The target is UPF0102 protein E6H96_09975 from the Terrabacteria group, or possibly one domain of it: MSAPCQGPTMAQDQPCRSRTRSQRTGDAAERLVADRLEAAGWTILGRNLRLSREELDLVAVDPGPPGALVLIEVRSRGTREFGLPEETFDHRKRRHLWTAAMRLLEVGQLPGGMAVPRLPIRVDLVVVEPPARPGSQPRIRHHRDALAI

The starting design is an 82-residue minibinder: MLRLNLSEEKKEEFYDLMLSFQTKKARKALKKVVEEKLDKDEMYEYLKKNAGVSEEDVKKLAELYAEDRPNISEFMKRMLPN

Modelled complex:
């Protein structure tokens, strides 16, 4: 039993389908992060982009200095989840994001045909957590260069 | 766009190797290789001492580097943020 798929963003790149509670939470987190980055001067180049066999949450330009092309993995965490952000960003996901970054450099174009900016490439992890208190804003923790250990 | 002059199998090997070099120590060492334009043998000796990555992986990377040094150098520049 499917629910109607409504909303302007649902008509873009993806088939209309029913969405789970987890998917709706993730979409809201990605929107929040994108809005926060734009407010900080970043340029969002794409959301939920398919590249080869990977789906990229956000691709953006960090204006710097220095400027960077950034693949951003967005994680939503529930109130009962534990651990450091690095622990939710496992080896398989890091490998997949790294491969996507390498393919972007090789292909030179984002899905949709936009040229990849001539900037160093970076992968960031952004974790969105529930508000500390009811009614306050979700907490955002931004881990720049998350593949570096 | 950067076109690696490598078979698809070797491209995948290169991507996996470069991920294993994404520690802070290995990235610093790779930046030196690119900045100083080291050749295959210089790269091998430098990374063996300085990258904190297995000698086997250093050797594999140096061999791939020699196959397409100009394009791999450009990839490394793009993959090593400041």
């Amino acid at each position: 039993m499917s629910a109607p798929c409504q909303g302007p963003t649902m008509a873009q790149d993806q088939p209309c389908r029913s969405r789970t509670r987890s998917q709706r939470t993730g979409d809201a987190a990605e929107r929040l992060v994108a809005d926060r980055l734009e407010a900080a001067g970043w340029t969002i180049l794409g959301r939920n982009l398919r590249l080869s066999r990977e789906e990229l949450d956000l691709v953006a330009v960090d204006p710097g200095p220095p400027g960077a092309l950034v693949l951003i993995e967005v994680r939503s965490r529930g109130t009962r989840e534990f651990g450091l952000p690095e622990e939710t960003f496992d080896h398989r996901k890091r490998r997949h994001l790294w491969t996507a970054a390498m393919r972007l450099l090789e292909v030179g174009q984002l899905p949709g045909g936009m040229a990849v900016p001539r900037l160093p490439i970076r992968v960031d992890l952004v974790v969105v957590e529930p508000p500390a208190r009811p009614g306050s804003q979700p907490r955002i923790r931004h881990h720049r260069d998350a593949l570096a250990i | 766009m950067l076109r690696l002059n490598l078979s698809e199998e070797k491209k995948e090997e290169f991507y996996d190797l470069m991920l294993s070099f994404q520690t802070k120590k290995a990235r610093k060492a790779l930046k030196k290789v690119v900045e100083e334009k080291l050749d295959k043998d210089e790269m091998y000796e430098y990374l063996k001492k300085n990258a904190g990555v297995s000698e086997e992986d250093v050797k594999k990377l140096a061999e791939l580097y020699a196959e397409d040094r100009p394009n791999i150098s450009e990839f490394m520049k793009r993959m090593l943020p400041n």

The site centres on a target helix running through Arg95, Trp98, Thr99, Met102, Arg103, Leu105 and Glu106. Beside it lie target residues Pro117 to Ile121 and the C-terminal stretch from Asp145 to Ile149. The binder lays helix 1 along the target helix and brings helix 5 against Met102, Leu105 and the loop nearby. All structures and binding outcomes here are computed, and none is measured experimentally.

Each round makes one or more swaps in the running best, which is initially the starting design.

## Round 1: K77A

The predicted effect of K77A on binding, judged against the running best, is a reduction. Binder Lys77, in helix 5, only grazes target Pro120, and alanine makes no stable contact. Elsewhere, binder Met79 gains packing on target Ala101, while binder Tyr15 and Phe75 lose theirs on target Arg103 and Glu106, respectively. The cost may be indirect, through a shift in how the helices sit. Lys77 stays.

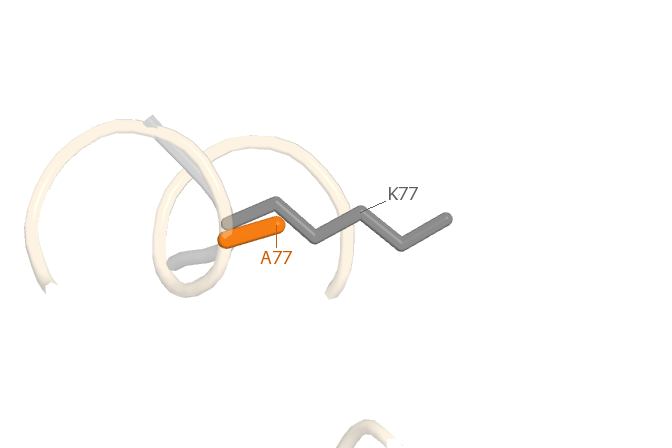
K77A, with no target residue near enough to draw; close-ups show the old side chain in gray, the new in orange and target residues in blue. Each close-up shows one of several predicted models, with close polar atoms joined by dashes; the discussion ignores those that don't recur across predictions.

## Round 2: M18I

With M18I, the binder is predicted to bind worse. Binder Met18, in helix 1, rests on target Trp98. Isoleucine keeps that contact and adds target Met102, and binder Glu12 gains a salt bridge to target Arg103, so the contacts do not explain the decline. Possibly a stiff, β-branched side chain fits here less well than flexible methionine, which is retained.

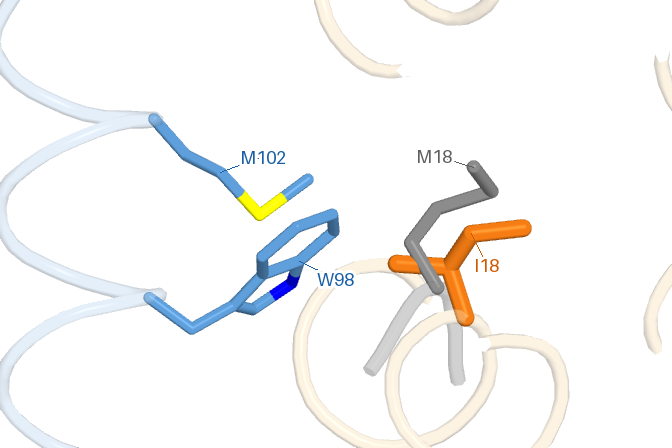
M18I beside target Trp98 and Met102.

## Round 3: M1P+L2I+F75M

For M1P+L2I+F75M, predicted affinity is higher than for the running best. At the binder's N-terminus, Pro1 skims target Leu105 to Gly108 as methionine did, and Ile2 preserves the backbone hydrogen bond to target Leu105. In helix 5, Met75 packs on target Met102 and Leu105 but gives up phenylalanine's contact with Glu106. A pliable chain may suit that nonpolar surface, but no swap can be credited alone. All three are carried forward.

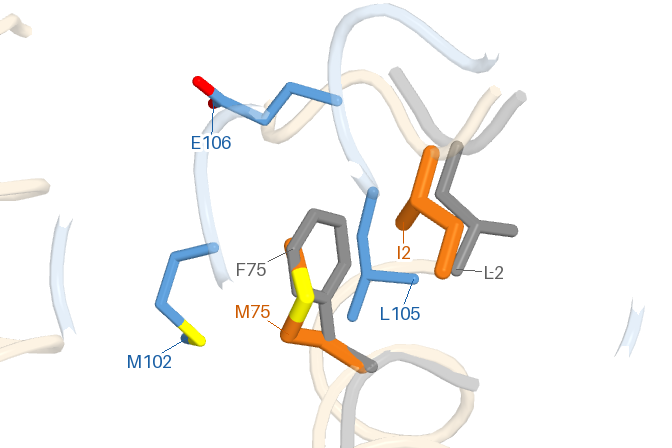
F75M and L2I with target Met102, Leu105 and Glu106.

## Round 4: E12L

The computed effect of E12L on binding is an improvement. Binder Glu12, in helix 1, has no lasting target contact, whereas leucine lightly touches target Thr99 and Arg103. Binder Tyr15, a turn away, now packs on Thr99 too. Leucine favors helices and may extend the nonpolar face around the tyrosine. It joins the running best.

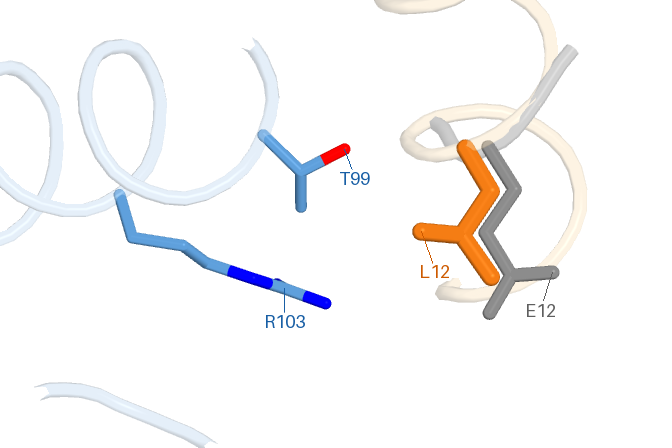
E12L near target Thr99 and Arg103.

## Round 5: I2V

The I2V variant is expected to bind about as well as the running best. Binder Ile2 now makes backbone hydrogen bonds with target Leu105 and Glu106, and valine keeps only the one to Leu105. Because this loop residue binds through its main chain, a shorter side chain probably matters little. Ile2 remains.

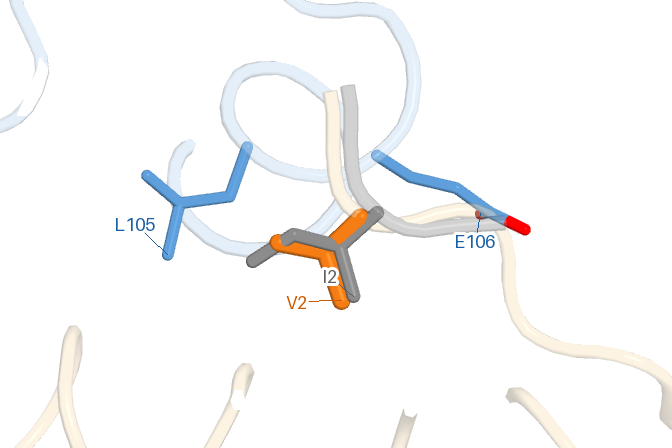
I2V next to target Leu105 and Glu106.

## Round 6: L19V

Predicted affinity for L19V is lower. Binder Leu19, in helix 1, packs on target Arg95, Trp98 and Leu147, and valine falls short of Leu147. Binder Tyr15 and Met18 also lose, respectively, a backbone hydrogen bond and packing with target Trp98, and binder Ile2 loses its bond to target Glu106. The shorter, β-branched residue seems to loosen the fit around the tryptophan. Leu19 stays.

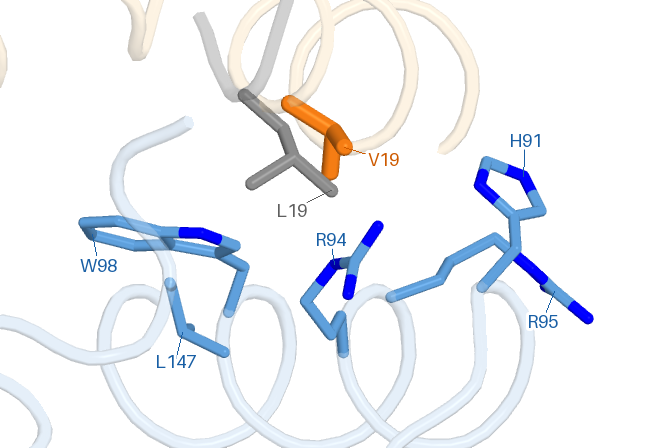
L19V among target Arg95, Trp98 and Leu147.

## Round 7: Q22W

The modelled effect of Q22W on binding is neutral. Binder Gln22, late in helix 1, packs on target Trp98 and makes a backbone hydrogen bond with target Ile149. Tryptophan does both and also reaches target Leu147 and Ala148. However, binder Leu19 loses Leu147, so the large ring may mostly take over surface that was already covered. Gln22 is kept.

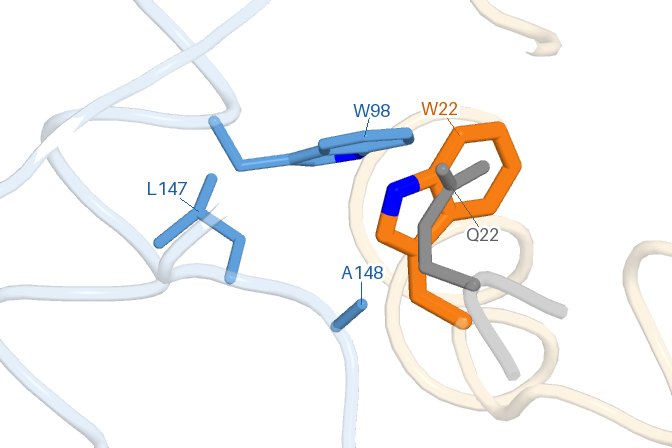
Q22W with target Trp98, Leu147 and Ala148.

## Round 8: I2Q

With I2Q, predicted binding is about the same. Like valine, glutamine at binder position 2 holds the backbone bond to target Leu105 and drops the one to Glu106. Binder Tyr15 and Met18 lose some packing on the target helix, while binder Pro81 gains packing on target Arg122. Tolerance of a polar residue again suggests that the main chain does the work at position 2. The running best is unchanged.

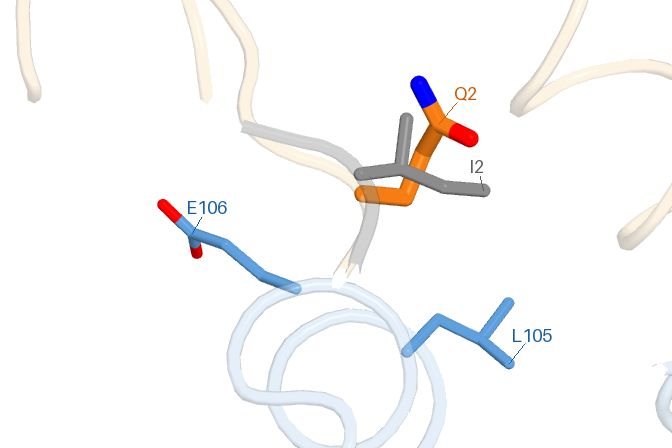
I2Q alongside target Leu105 and Glu106.

## Round 9: M75V

M75V has lower predicted affinity than the running best. Binder Met75 packs on target Leu105, while valine packs on Met102 instead. Binder Ile2 picks up packing on Leu105 but loses its bond to target Glu106, and binder Leu19 loses target Leu147. Valine may be too short to span this nonpolar patch, and it is also a poorer helix former. Met75 stays.

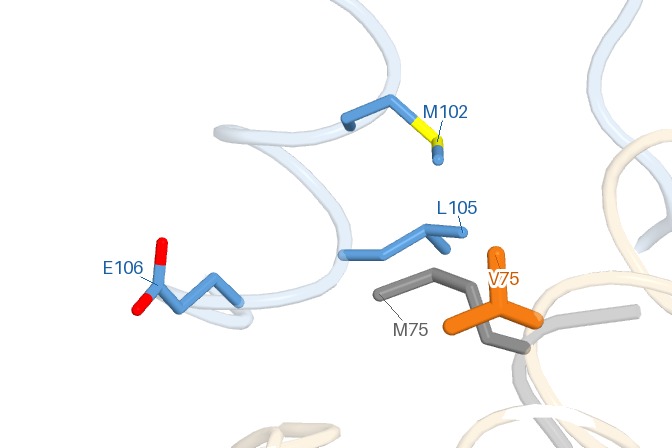
M75V facing target Met102, Leu105 and Glu106.

## Round 10: N82D

The predicted effect of N82D is neutral. The binder's C-terminal residue packs on target Pro66 as either asparagine or aspartate, and binder Pro81 gains a contact with target Arg122. The two side chains are similar in shape, and the new charge forms no salt bridge with the target, which may be why little changes. Asn82 remains.

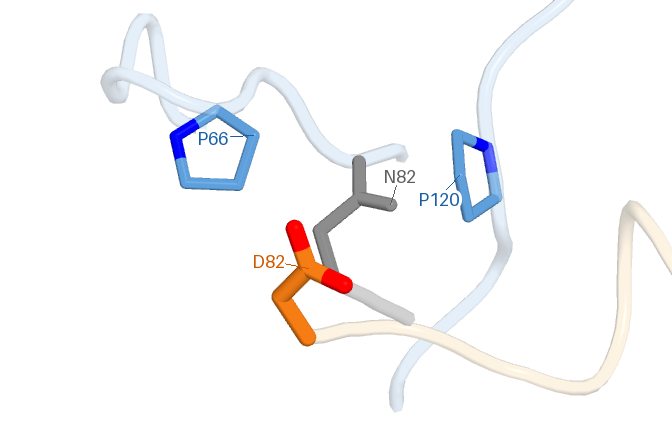
N82D near target Pro66 and Pro120.

## Round 11: L4Q

The L4Q variant is predicted to bind far worse. Binder Leu4, in the N-terminal loop, merely brushes target Glu106, and glutamine has no persistent contact. So small a change at the interface does not account for so large a drop. One possibility is that leucine anchors the loop against the binder's own nonpolar residues, which a polar amide would do poorly. Leu4 is retained.

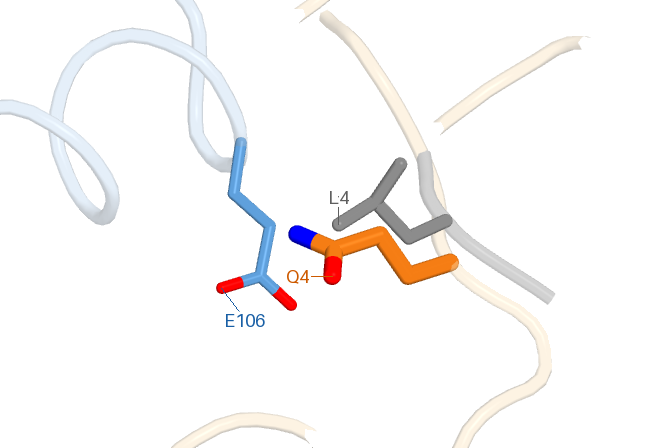
L4Q beside target Glu106.

## Round 12: Y15F

Computed affinity for Y15F is similar to that of the running best. Binder Tyr15, in helix 1, packs on target Thr99, Met102 and Arg103, and hydrogen bonds to target Glu106. Phenylalanine loses that bond and the Thr99 contact, but keeps the other packing and a backbone hydrogen bond to target Trp98. The ring thus appears to matter more than the hydroxyl. Tyr15 stays.

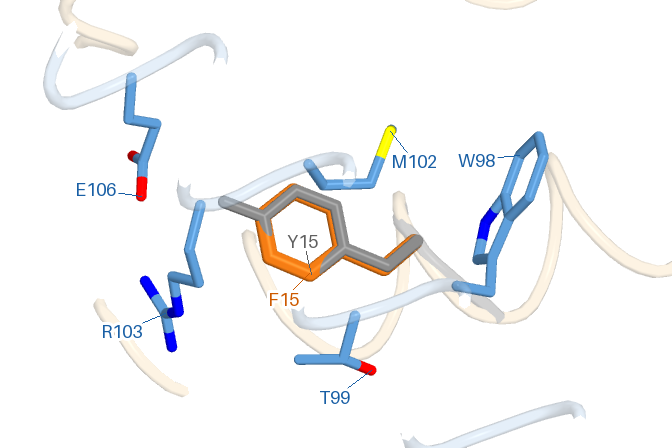
Y15F against target Trp98, Thr99, Met102, Arg103 and Glu106.

## Round 13: I2K+T23Q+A62I

The predicted effect of I2K+T23Q+A62I on binding is a reduction. Binder Lys2 loses the backbone bonds to target Leu105 and Glu106. Binder position 23, in a loop, just grazes target Ile149 before and after, and position 62, in helix 4, has no stable target contact either way. Binder Met75 also loses target Leu105, and binder Arg78 comes close to the like-charged target Arg118. A displaced N-terminus is a plausible cause, but the swaps cannot be separated, and none is kept.

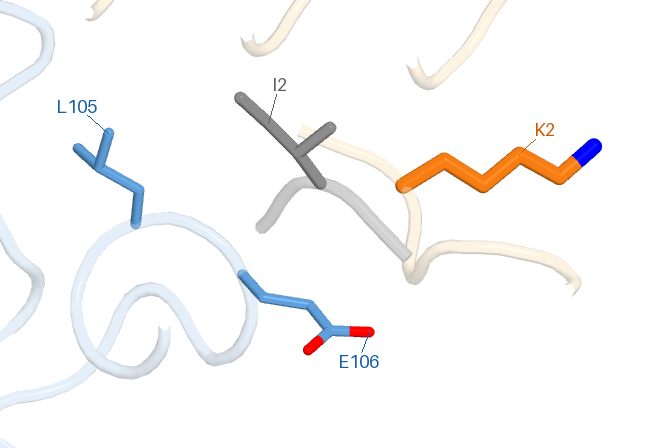
I2K with target Leu105 and Glu106.

## Round 14: L4F

With L4F, the binder is expected to bind about the same. Phenylalanine packs on target Glu106, which binder Leu4 only brushes. Meanwhile, binder Ile2 loses its bond to target Leu105, and helix 1 loses packing on target Thr99 and Leu147. A large nonpolar residue can apparently stand in for leucine, though its closer contact brings no net gain. Leu4 remains.

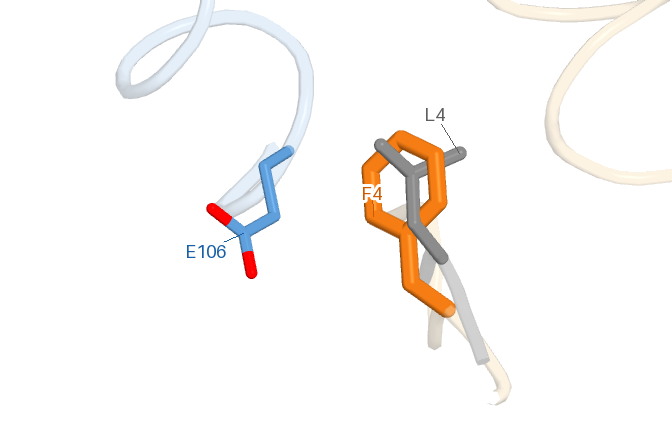
L4F next to target Glu106.

## Round 15: L4S

Predicted affinity for L4S is lower. Serine gives up binder Leu4's light touch on target Glu106, and new packing of binder Thr23 on target Ile149 does not compensate. Serine and glutamine both do worse here while phenylalanine holds level, which suggests a need for nonpolar bulk. The contacts do not show why glutamine costs more than serine. Leu4 stays.

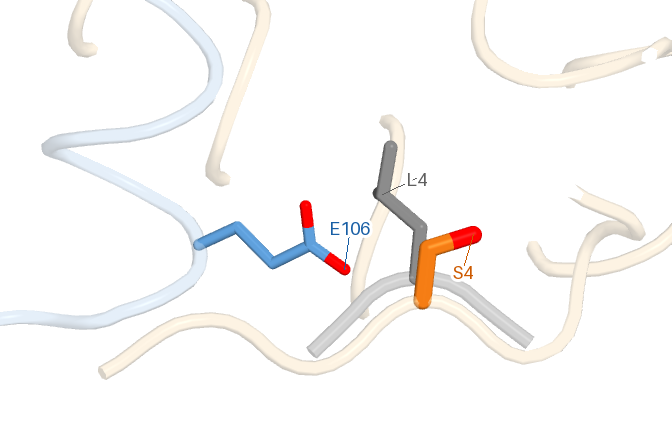
L4S near target Glu106.

## Round 16: L80V

The modelled effect of L80V on binding is an improvement. Binder position 80, in the C-terminal loop, makes only glancing contact with target Pro120 as either leucine or valine. The changes lie elsewhere: binder Asn82 moves from target Pro66 to Pro120, and binder Leu4 gains a backbone hydrogen bond to target Glu106. Valine may help indirectly by repositioning the tail. It is carried forward.

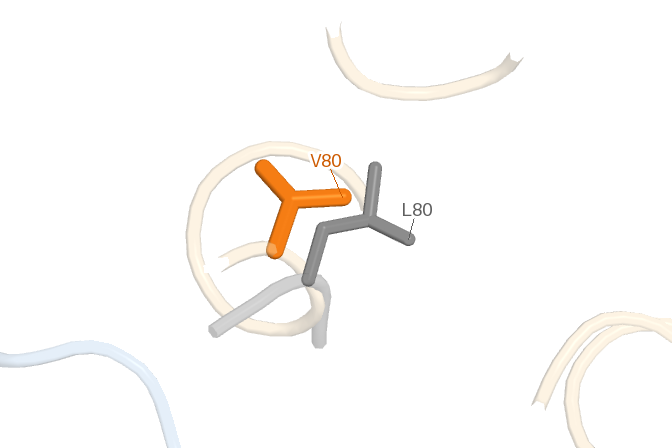
L80V, with no target residue close enough to be drawn.

## The resulting design

The overall best carries M1P+L2I+E12L+F75M+L80V. It is predicted to bind far better than the starting design, and its interface is modelled with confidence.

Its sequence is: PIRLNLSEEKKLEFYDLMLSFQTKKARKALKKVVEEKLDKDEMYEYLKKNAGVSEEDVKKLAELYAEDRPNISEMMKRMVPN

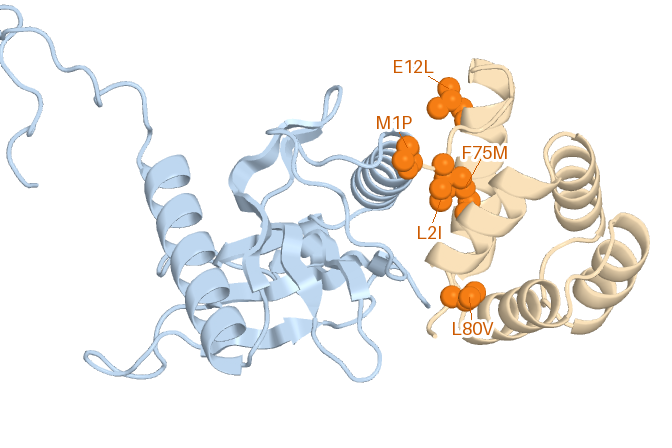
The final complex, with the target in pale blue, the binder in pale orange and side chains that differ from the start as orange spheres.

## What this target wants

The predictions favor nonpolar cover over target Trp98, Met102 and Leu105. On the binder, that means an aromatic ring at position 15, methionine at 18 and 75, and leucine at 19, with Met79 also in the patch. They disfavor the β-branched replacements tried at 18, 19 and 75, and extra bulk at 22 earns nothing.

Around this core, binder Glu8, Lys11, Asp16 and Arg27 form modelled salt bridges with target Arg103, Glu106, Arg95 and Asp145, respectively. Binder Arg78 packs and hydrogen bonds along target Pro117 to Ile121. These residues are never swapped, so their individual worth is untested.

At the edges, the predictions favor leucine over glutamate at binder position 12, lysine over alanine at 77 and valine over leucine at 80. Position 2 binds through its backbone and accepts isoleucine, valine or glutamine. Position 4 appears to need a large nonpolar side chain despite its modest contact with the target, so the predictions argue against polar residues there.